Engineer: The target is a plasmid stabilization protein from the Patescibacteria group: MYRYAFREQALKDIKKLPKDVQIRILKKLDYFVSTDNPLQFADRLINFEIGTYRYRIGNYRVIFDLEEEVVVVITLGHCREIYR
The starting binder is an antibody Fv, numbered sequentially along each chain: VH: EVQLVQSGAEVKKPGESLKISCKGSGYTSKSIVIGWVRQMPGKGLEWMGYILPDDSDTRYSEKFKVQVTISADKSISTAYLQWSSLKASDTAMYYCARSYYFGGELQQYDVWGQGTLVTVSS VL: DIVMTQTPLSLSVTPGQPASISCRSSQSVLNSDGFNRLHWYLQKPGQSPQLLIYEADNRFSGVPDRFSGSGSGTDFTLKISRVEAEDVGVYYCMQSLDNTVTFGQGTKVEIK

Structure prediction before any mutation:
Amino acid sequence: MYRYAFREQALKDIKKLPKDVQIRILKKLDYFVSTDNPLQFADRLINFEIGTYRYRIGNYRVIFDLEEEVVVVITLGHCREIYR
Amino acid sequence: EVQLVQSGAEVKKPGESLKISCKGSGYTSKSIVIGWVRQMPGKGLEWMGYILPDDSDTRYSEKFKVQVTISADKSISTAYLQWSSLKASDTAMYYCARSYYFGGELQQYDVWGQGTLVTVSS
Amino acid sequence: DIVMTQTPLSLSVTPGQPASISCRSSQSVLNSDGFNRLHWYLQKPGQSPQLLIYEADNRFSGVPDRFSGSGSGTDFTLKISRVEAEDVGVYYCMQSLDNTVTFGQGTKVEIK
């Protein structure tokens, strides 16, 4: 059974967002980890040292690593800001 | 690996009954639906309905709800599409497809069976 | 029922050139959770449909990045930045709002 967890930076990132955006992101993370393979919704990031995978959730990007059966969220933010 | 394997092609006459199958393998998700989609020769895709195999809840397209019966046997991971009396107009390719069912909502169909060709002619 | 209308219904493309397919719904398919219940499928000749894009703009696993989706509410677009021979087939949009499904008529893409 997959689950997700937030690292310290990711917790700070999500708490800055409007409440309705927080809810939408958490709903999608709950969905992805409920499936047989949460990576089927992810892009693999090449040459990105912060993390291995990315979800796209609306205008937001969620950077994570997969550690055993845990989607470990490293950072997240608006697509125009997260890569700068 | 998730797969849907459908029963083989059928050649039937008008008025005969038919039940075709869609067997799932390779998935362990808590909640899914199996949908059925018709494609008449040379035509587009038409959604017929779905079933939640775990509790046998069904939903039909209005067009098909009196024409076919959708059922499942969850003990063998198999969904069925059934006609009591076939018509020549039932000649088509029939696909099954899997969607996750999450938060009370159908998601997108992400795994498809290979199709079952049904030919109904005198 | 929500009617899905695709344009064009047929498209001949020179290899390496872009292609664009429009899908319009008779009602908004934007759900109250902020996500569009609009998906794109490709049916290659002789094959089952395969998922390309889910929820308007998310590429499914294994789909090349030359495919992209956009739009919201009632107007949606699928783009192929550089069409390749393997992209030949019929493209369908599909809405799934409120646990009911309708497909567009399909857009046949051919190489000229």
Where do they meet?

Analyst: Mostly along the target's helices and an adjoining loop. The heavy chain covers target Y31 through D36, while the light chain faces R24, K27, K28, Q40 and F41. All structures and binding changes here are computed, not measured.

Engineer: What does heavy-chain Y100H in CDR-H3 do?

Analyst: Predicted affinity is about the same, so the starting design remains the current lead. Histidine still rests against target Y31 and T35 but loses tyrosine's hydrogen bonds to D36 and Q40. New contacts elsewhere, including a light-chain Y54 hydrogen bond to the target F41 backbone, may compensate.

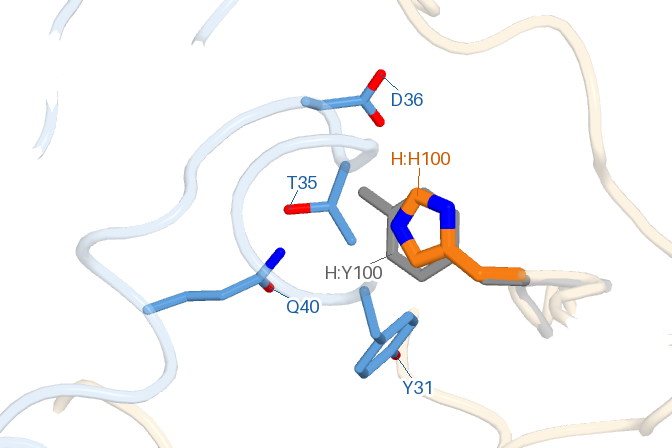
Heavy-chain Y100H, with the old side chain gray, the new one orange, and target Y31, T35, D36 and Q40 blue. Each close-up shows one of several predicted models, with close polar atoms joined by dashes; the discussion ignores those that don't recur across predictions.

Engineer: And heavy-chain F102V + light-chain S61Q?

Analyst: That candidate is predicted to bind worse. In CDR-H3, the smaller valine keeps target Y31 and S34 but no longer reaches D30. In CDR-L2, glutamine still touches target Q40, but their backbones lack the hydrogen bond seen with serine. Either loss could matter.

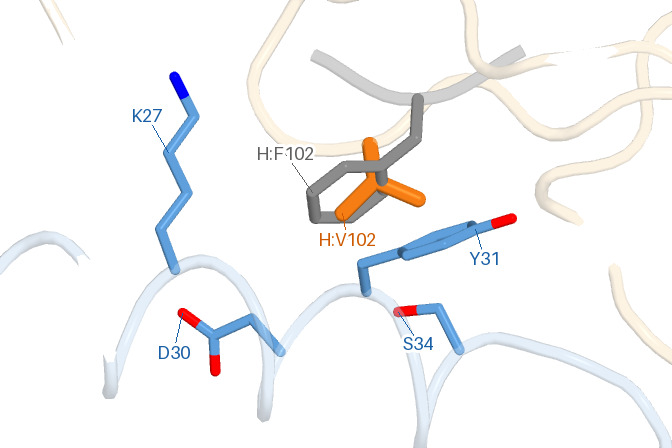
Heavy-chain F102V with target K27, D30, Y31 and S34.

Engineer: What about light-chain D33P in CDR-L1?

Analyst: The calculation strongly disfavors it. Aspartate forms a salt bridge with target K27, whereas the proline variant cannot be placed reliably. Proline removes the charge and restricts the backbone, so it may distort the loop.

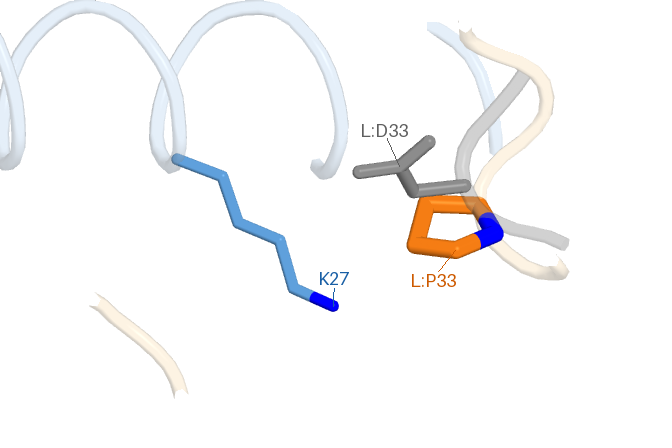
Light-chain D33P with target K27.

Engineer: How does heavy-chain K30W + light-chain F35Y fare?

Analyst: Predicted affinity is far lower. Heavy-chain K30 in CDR-H1 only grazes target M1, while light-chain F35 in CDR-L1 nestles against target R24, K28 and I57. Both mutations add bulk, but without a trustworthy structure neither can be singled out.

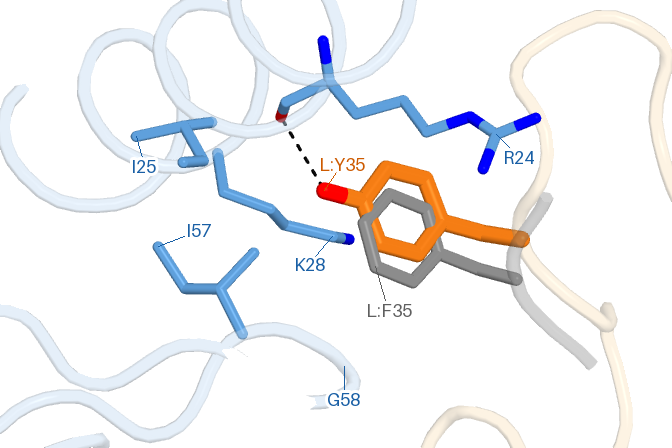
Light-chain F35Y with target R24, K28 and I57.

Engineer: And heavy-chain D110N in CDR-H3?

Analyst: It is predicted to bind better and becomes the current lead. Aspartate hardly reaches target Q40, whereas asparagine hydrogen-bonds to it, and heavy-chain Y100 also settles against it. A neutral amide can both donate and accept hydrogen bonds, which plausibly suits that glutamine, despite some lost bonding to target D36.

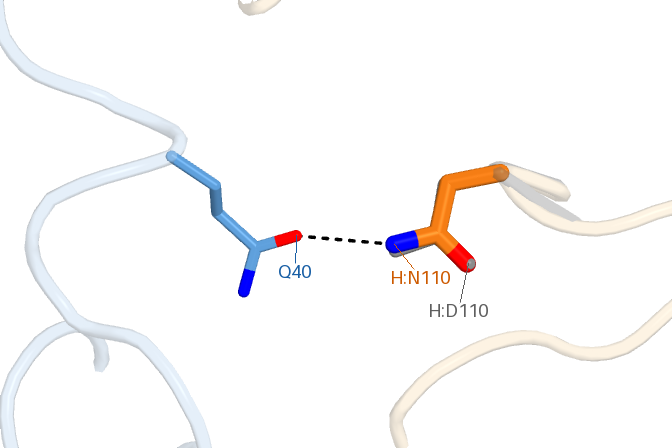
Heavy-chain D110N with target Q40.

Engineer: What happens with light-chain E55W in CDR-L2?

Analyst: It is predicted to bind far worse. Glutamate pairs with target K28, and with tryptophan no dependable arrangement emerges. A bulky, uncharged ring is probably a poor substitute for that salt bridge.

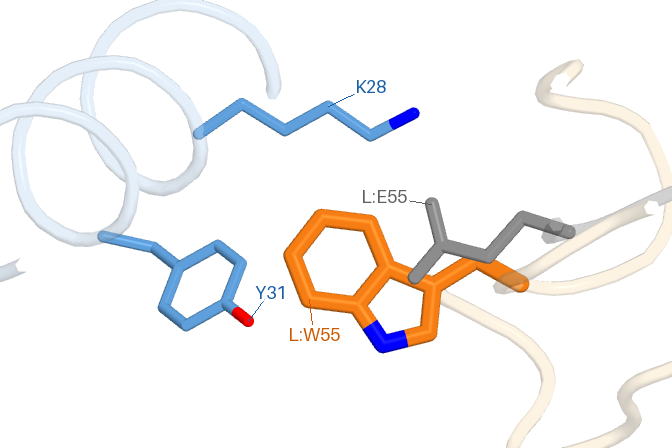
Light-chain E55W with target K28 and Y31.

Engineer: How about heavy-chain Q107K + light-chain F60Y?

Analyst: The calculation favors the pair, and both carry forward. Lysine in CDR-H3 lies against target Y31, as glutamine does. Tyrosine in CDR-L2 keeps the ring contact with target Q40 and adds a hydrogen bond. Elsewhere, light-chain R37 and R59 no longer crowd positive target residues, though the salt bridge to target K27 disappears. Added bonding or reduced repulsion could explain the gain.

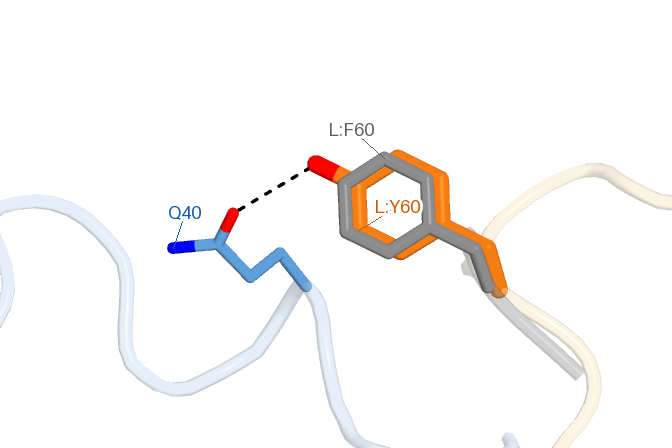
Light-chain F60Y with target Q40.

Engineer: And heavy-chain Y100F + light-chain Y60L?

Analyst: Predicted affinity is lower than the current lead's. Phenylalanine retains most of the packing but loses hydrogen bonds to target D36 and Q40. Leucine touches Q40 without bonding to it. The hydroxyls may contribute, although heavy-chain Y100H sheds similar bonds without a net penalty.

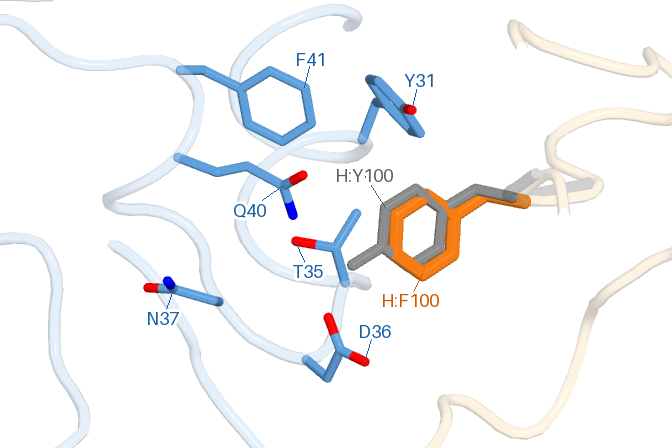
Heavy-chain Y100F with target Y31, T35, D36 and Q40.

Engineer: What does light-chain Y54A + R59F give?

Analyst: Predicted affinity is higher, making this the current lead. Alanine in the framework still touches target F41. In CDR-L2, arginine has no stable partner, whereas phenylalanine lies against target R56 and their backbones hydrogen-bond. An aromatic ring plausibly suits that arginine better than another positive charge does, but the two mutations' contributions are not separated.

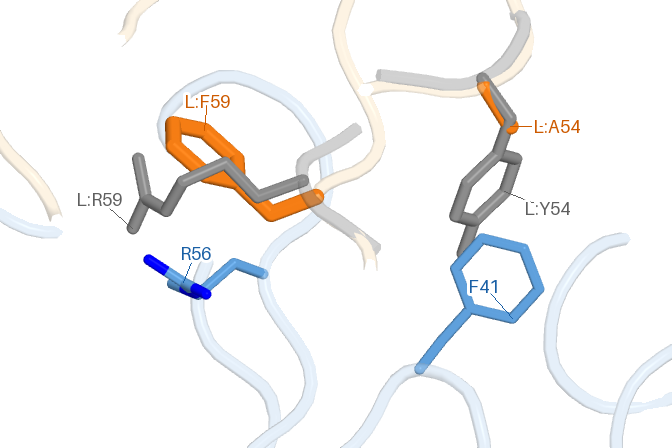
Light-chain Y54A + R59F with target F41 and R56, the old binder overlaid on the new pose.

Engineer: And heavy-chain Y27S + light-chain Y60F?

Analyst: This candidate is strongly disfavored by the calculation. Either residue at the CDR-H1 position only brushes target D36. Light-chain F60 keeps tyrosine's packing with target Q40 and F41 but lacks its backbone hydrogen bond to R56. These modest differences do not readily explain so large a drop.

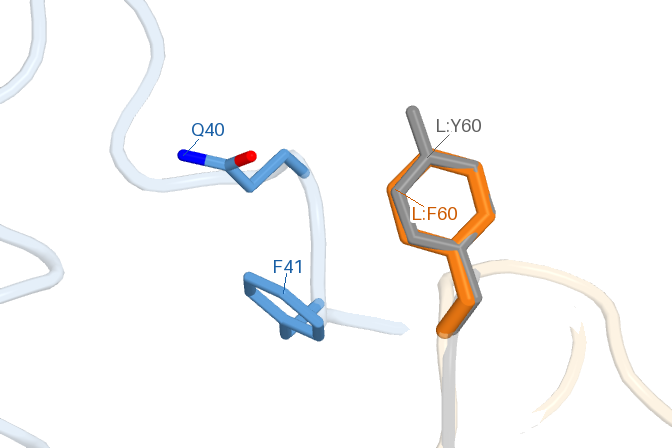
Light-chain Y60F with target Q40 and F41.

Engineer: What about light-chain F59V alone?

Analyst: Predicted affinity is much lower. Phenylalanine engages target R56 through packing and a backbone bond, while valine yields no reliable complex. Its short, branched side chain probably cannot replace the ring's broad surface.

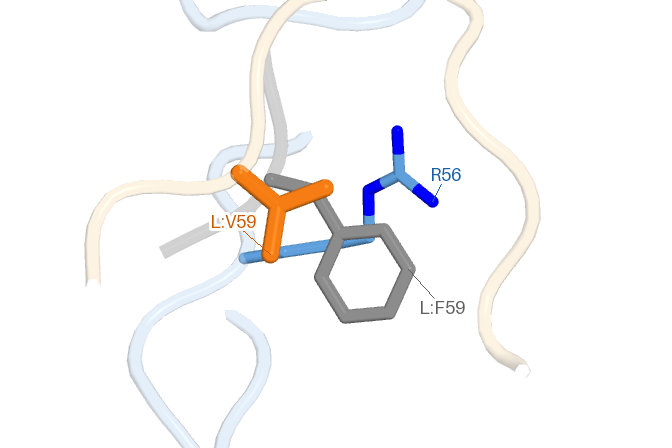
Light-chain F59V with target R56.

Engineer: How about heavy-chain Y100T + F102Y with light-chain N58S + S61G?

Analyst: Together they are predicted to bind far worse. Heavy-chain T100 keeps only target Y31, losing T35 and D36, while heavy-chain Y102 preserves the existing contacts. In CDR-L2, serine retains asparagine's hydrogen bond to target K28 but loses its packing and its bond to the R56 backbone. Glycine drops a bond to target A42. The three smaller side chains seem to thin the interface.

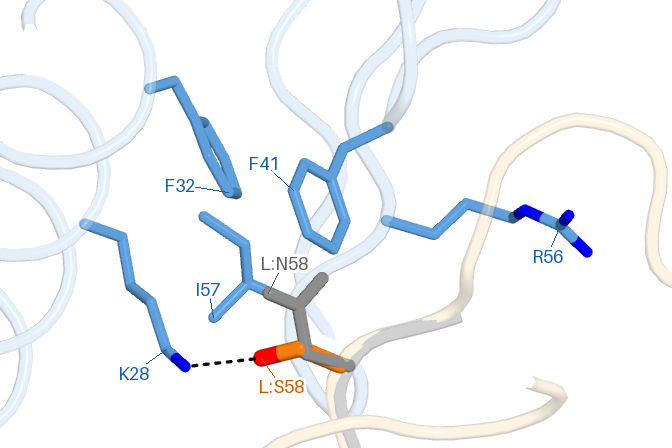
Light-chain N58S with target K28, F41 and R56.

Engineer: And heavy-chain N110G with light-chain N58V + F59I + Y60E?

Analyst: The calculation heavily disfavors them. Glycine loses the hydrogen bond to target Q40, valine loses those to K28 and R56, and glutamate gives up packing against Q40 and F41. Isoleucine keeps the R56 contacts. A new salt bridge from light-chain D65 to target R61 apparently cannot compensate.

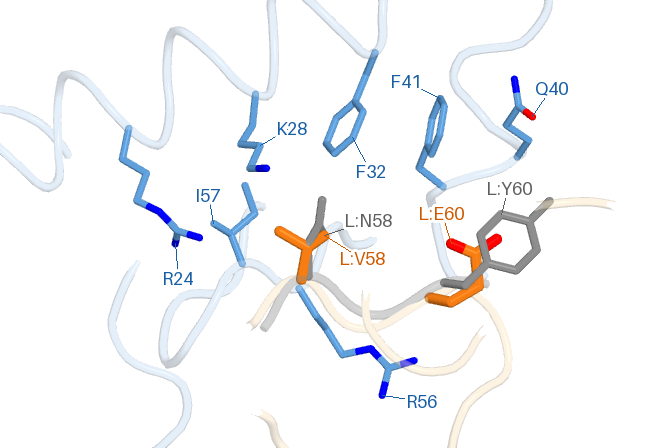
Light-chain N58V + Y60E with target K28, Q40, F41 and R56.

Engineer: What does light-chain D33Q + N58L do?

Analyst: It is predicted to bind much worse. Glutamine loses aspartate's faint contact with target K27. The binder adopts a different pose, with leucine against target A5, F6 and R7 instead of asparagine's partners K28, F41 and R56. Asparagine's polar contacts may help hold the original orientation.

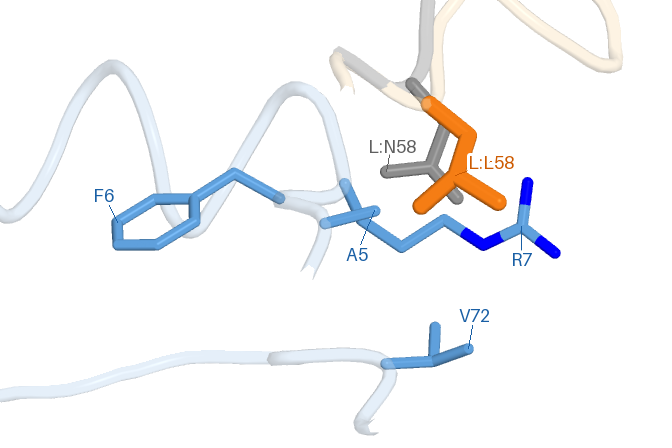
Light-chain N58L with target A5, F6, R7 and V72, the old binder overlaid on the new pose.

Engineer: And heavy-chain S31H + F102Y with light-chain R37L + A54Y?

Analyst: This candidate is predicted to bind better, and all four mutations are kept. Restored light-chain Y54 reaches target F32 as well as F41, while heavy-chain Y102 keeps target Y31 and S34. Heavy-chain position 31 and light-chain position 37 have no lasting target contact before or after. Broader aromatic packing may help, as may heavy-chain Y100 regaining target Q40, but no mutation is isolated.

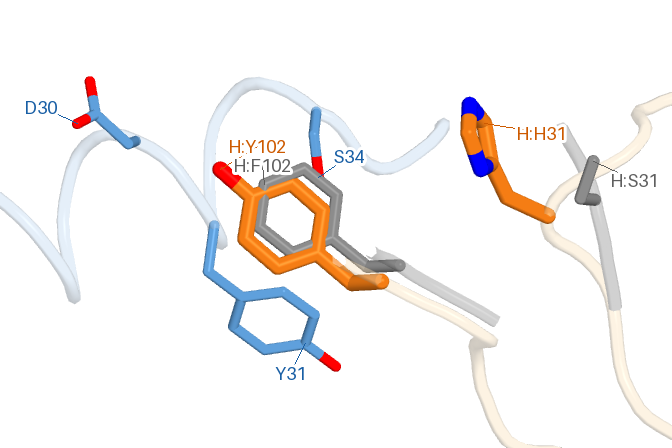
Heavy-chain S31H + F102Y with target D30, Y31 and S34.

Engineer: Which design comes out best overall?

Analyst: That one, with predicted affinity far above the start and a confidently modelled interface. It carries heavy-chain S31H + F102Y + Q107K + D110N and light-chain R37L + R59F + F60Y: VH: EVQLVQSGAEVKKPGESLKISCKGSGYTSKHIVIGWVRQMPGKGLEWMGYILPDDSDTRYSEKFKVQVTISADKSISTAYLQWSSLKASDTAMYYCARSYYYGGELKQYNVWGQGTLVTVSS VL: DIVMTQTPLSLSVTPGQPASISCRSSQSVLNSDGFNLLHWYLQKPGQSPQLLIYEADNFYSGVPDRFSGSGSGTDFTLKISRVEAEDVGVYYCMQSLDNTVTFGQGTKVEIK

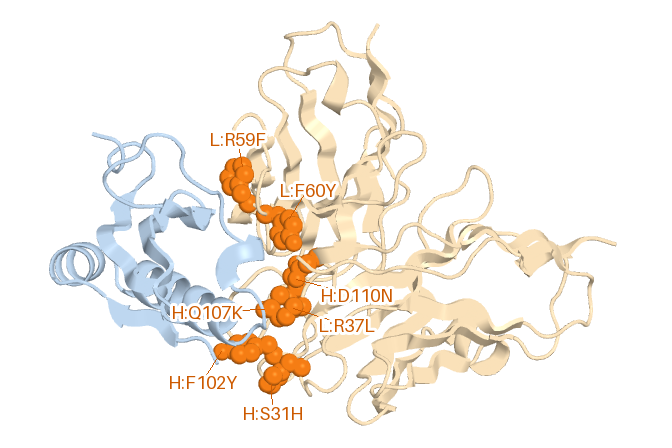
The final complex, with the target pale blue, the binder pale orange and side chains that differ from the start as orange spheres.

Engineer: So what does this target want from a binder?

Analyst: The predictions favor aromatic packing supported by hydrogen bonds and complementary charges. On the heavy chain, that means rings at 100 and 102 against target Y31, and R98 paired with target D36. Asparagine is favored over aspartate at heavy-chain 110, although its bond to target Q40 is absent from the final interface.

On the light chain, they favor phenylalanine at 59 against target R56. Combined mutations also point to tyrosine at 60 near target F41 and hydrogen-bonding asparagine at 58, with serine at 61 bonding to the target backbone. Acidic light-chain D33, E55, D57 and D65 meet target K27, K28, R24 and R56, respectively.

The clearest things to avoid are light-chain proline at 33, tryptophan at 55 and valine at 59. The predictions also disfavor stripping rings and polar groups from several contacting positions at once.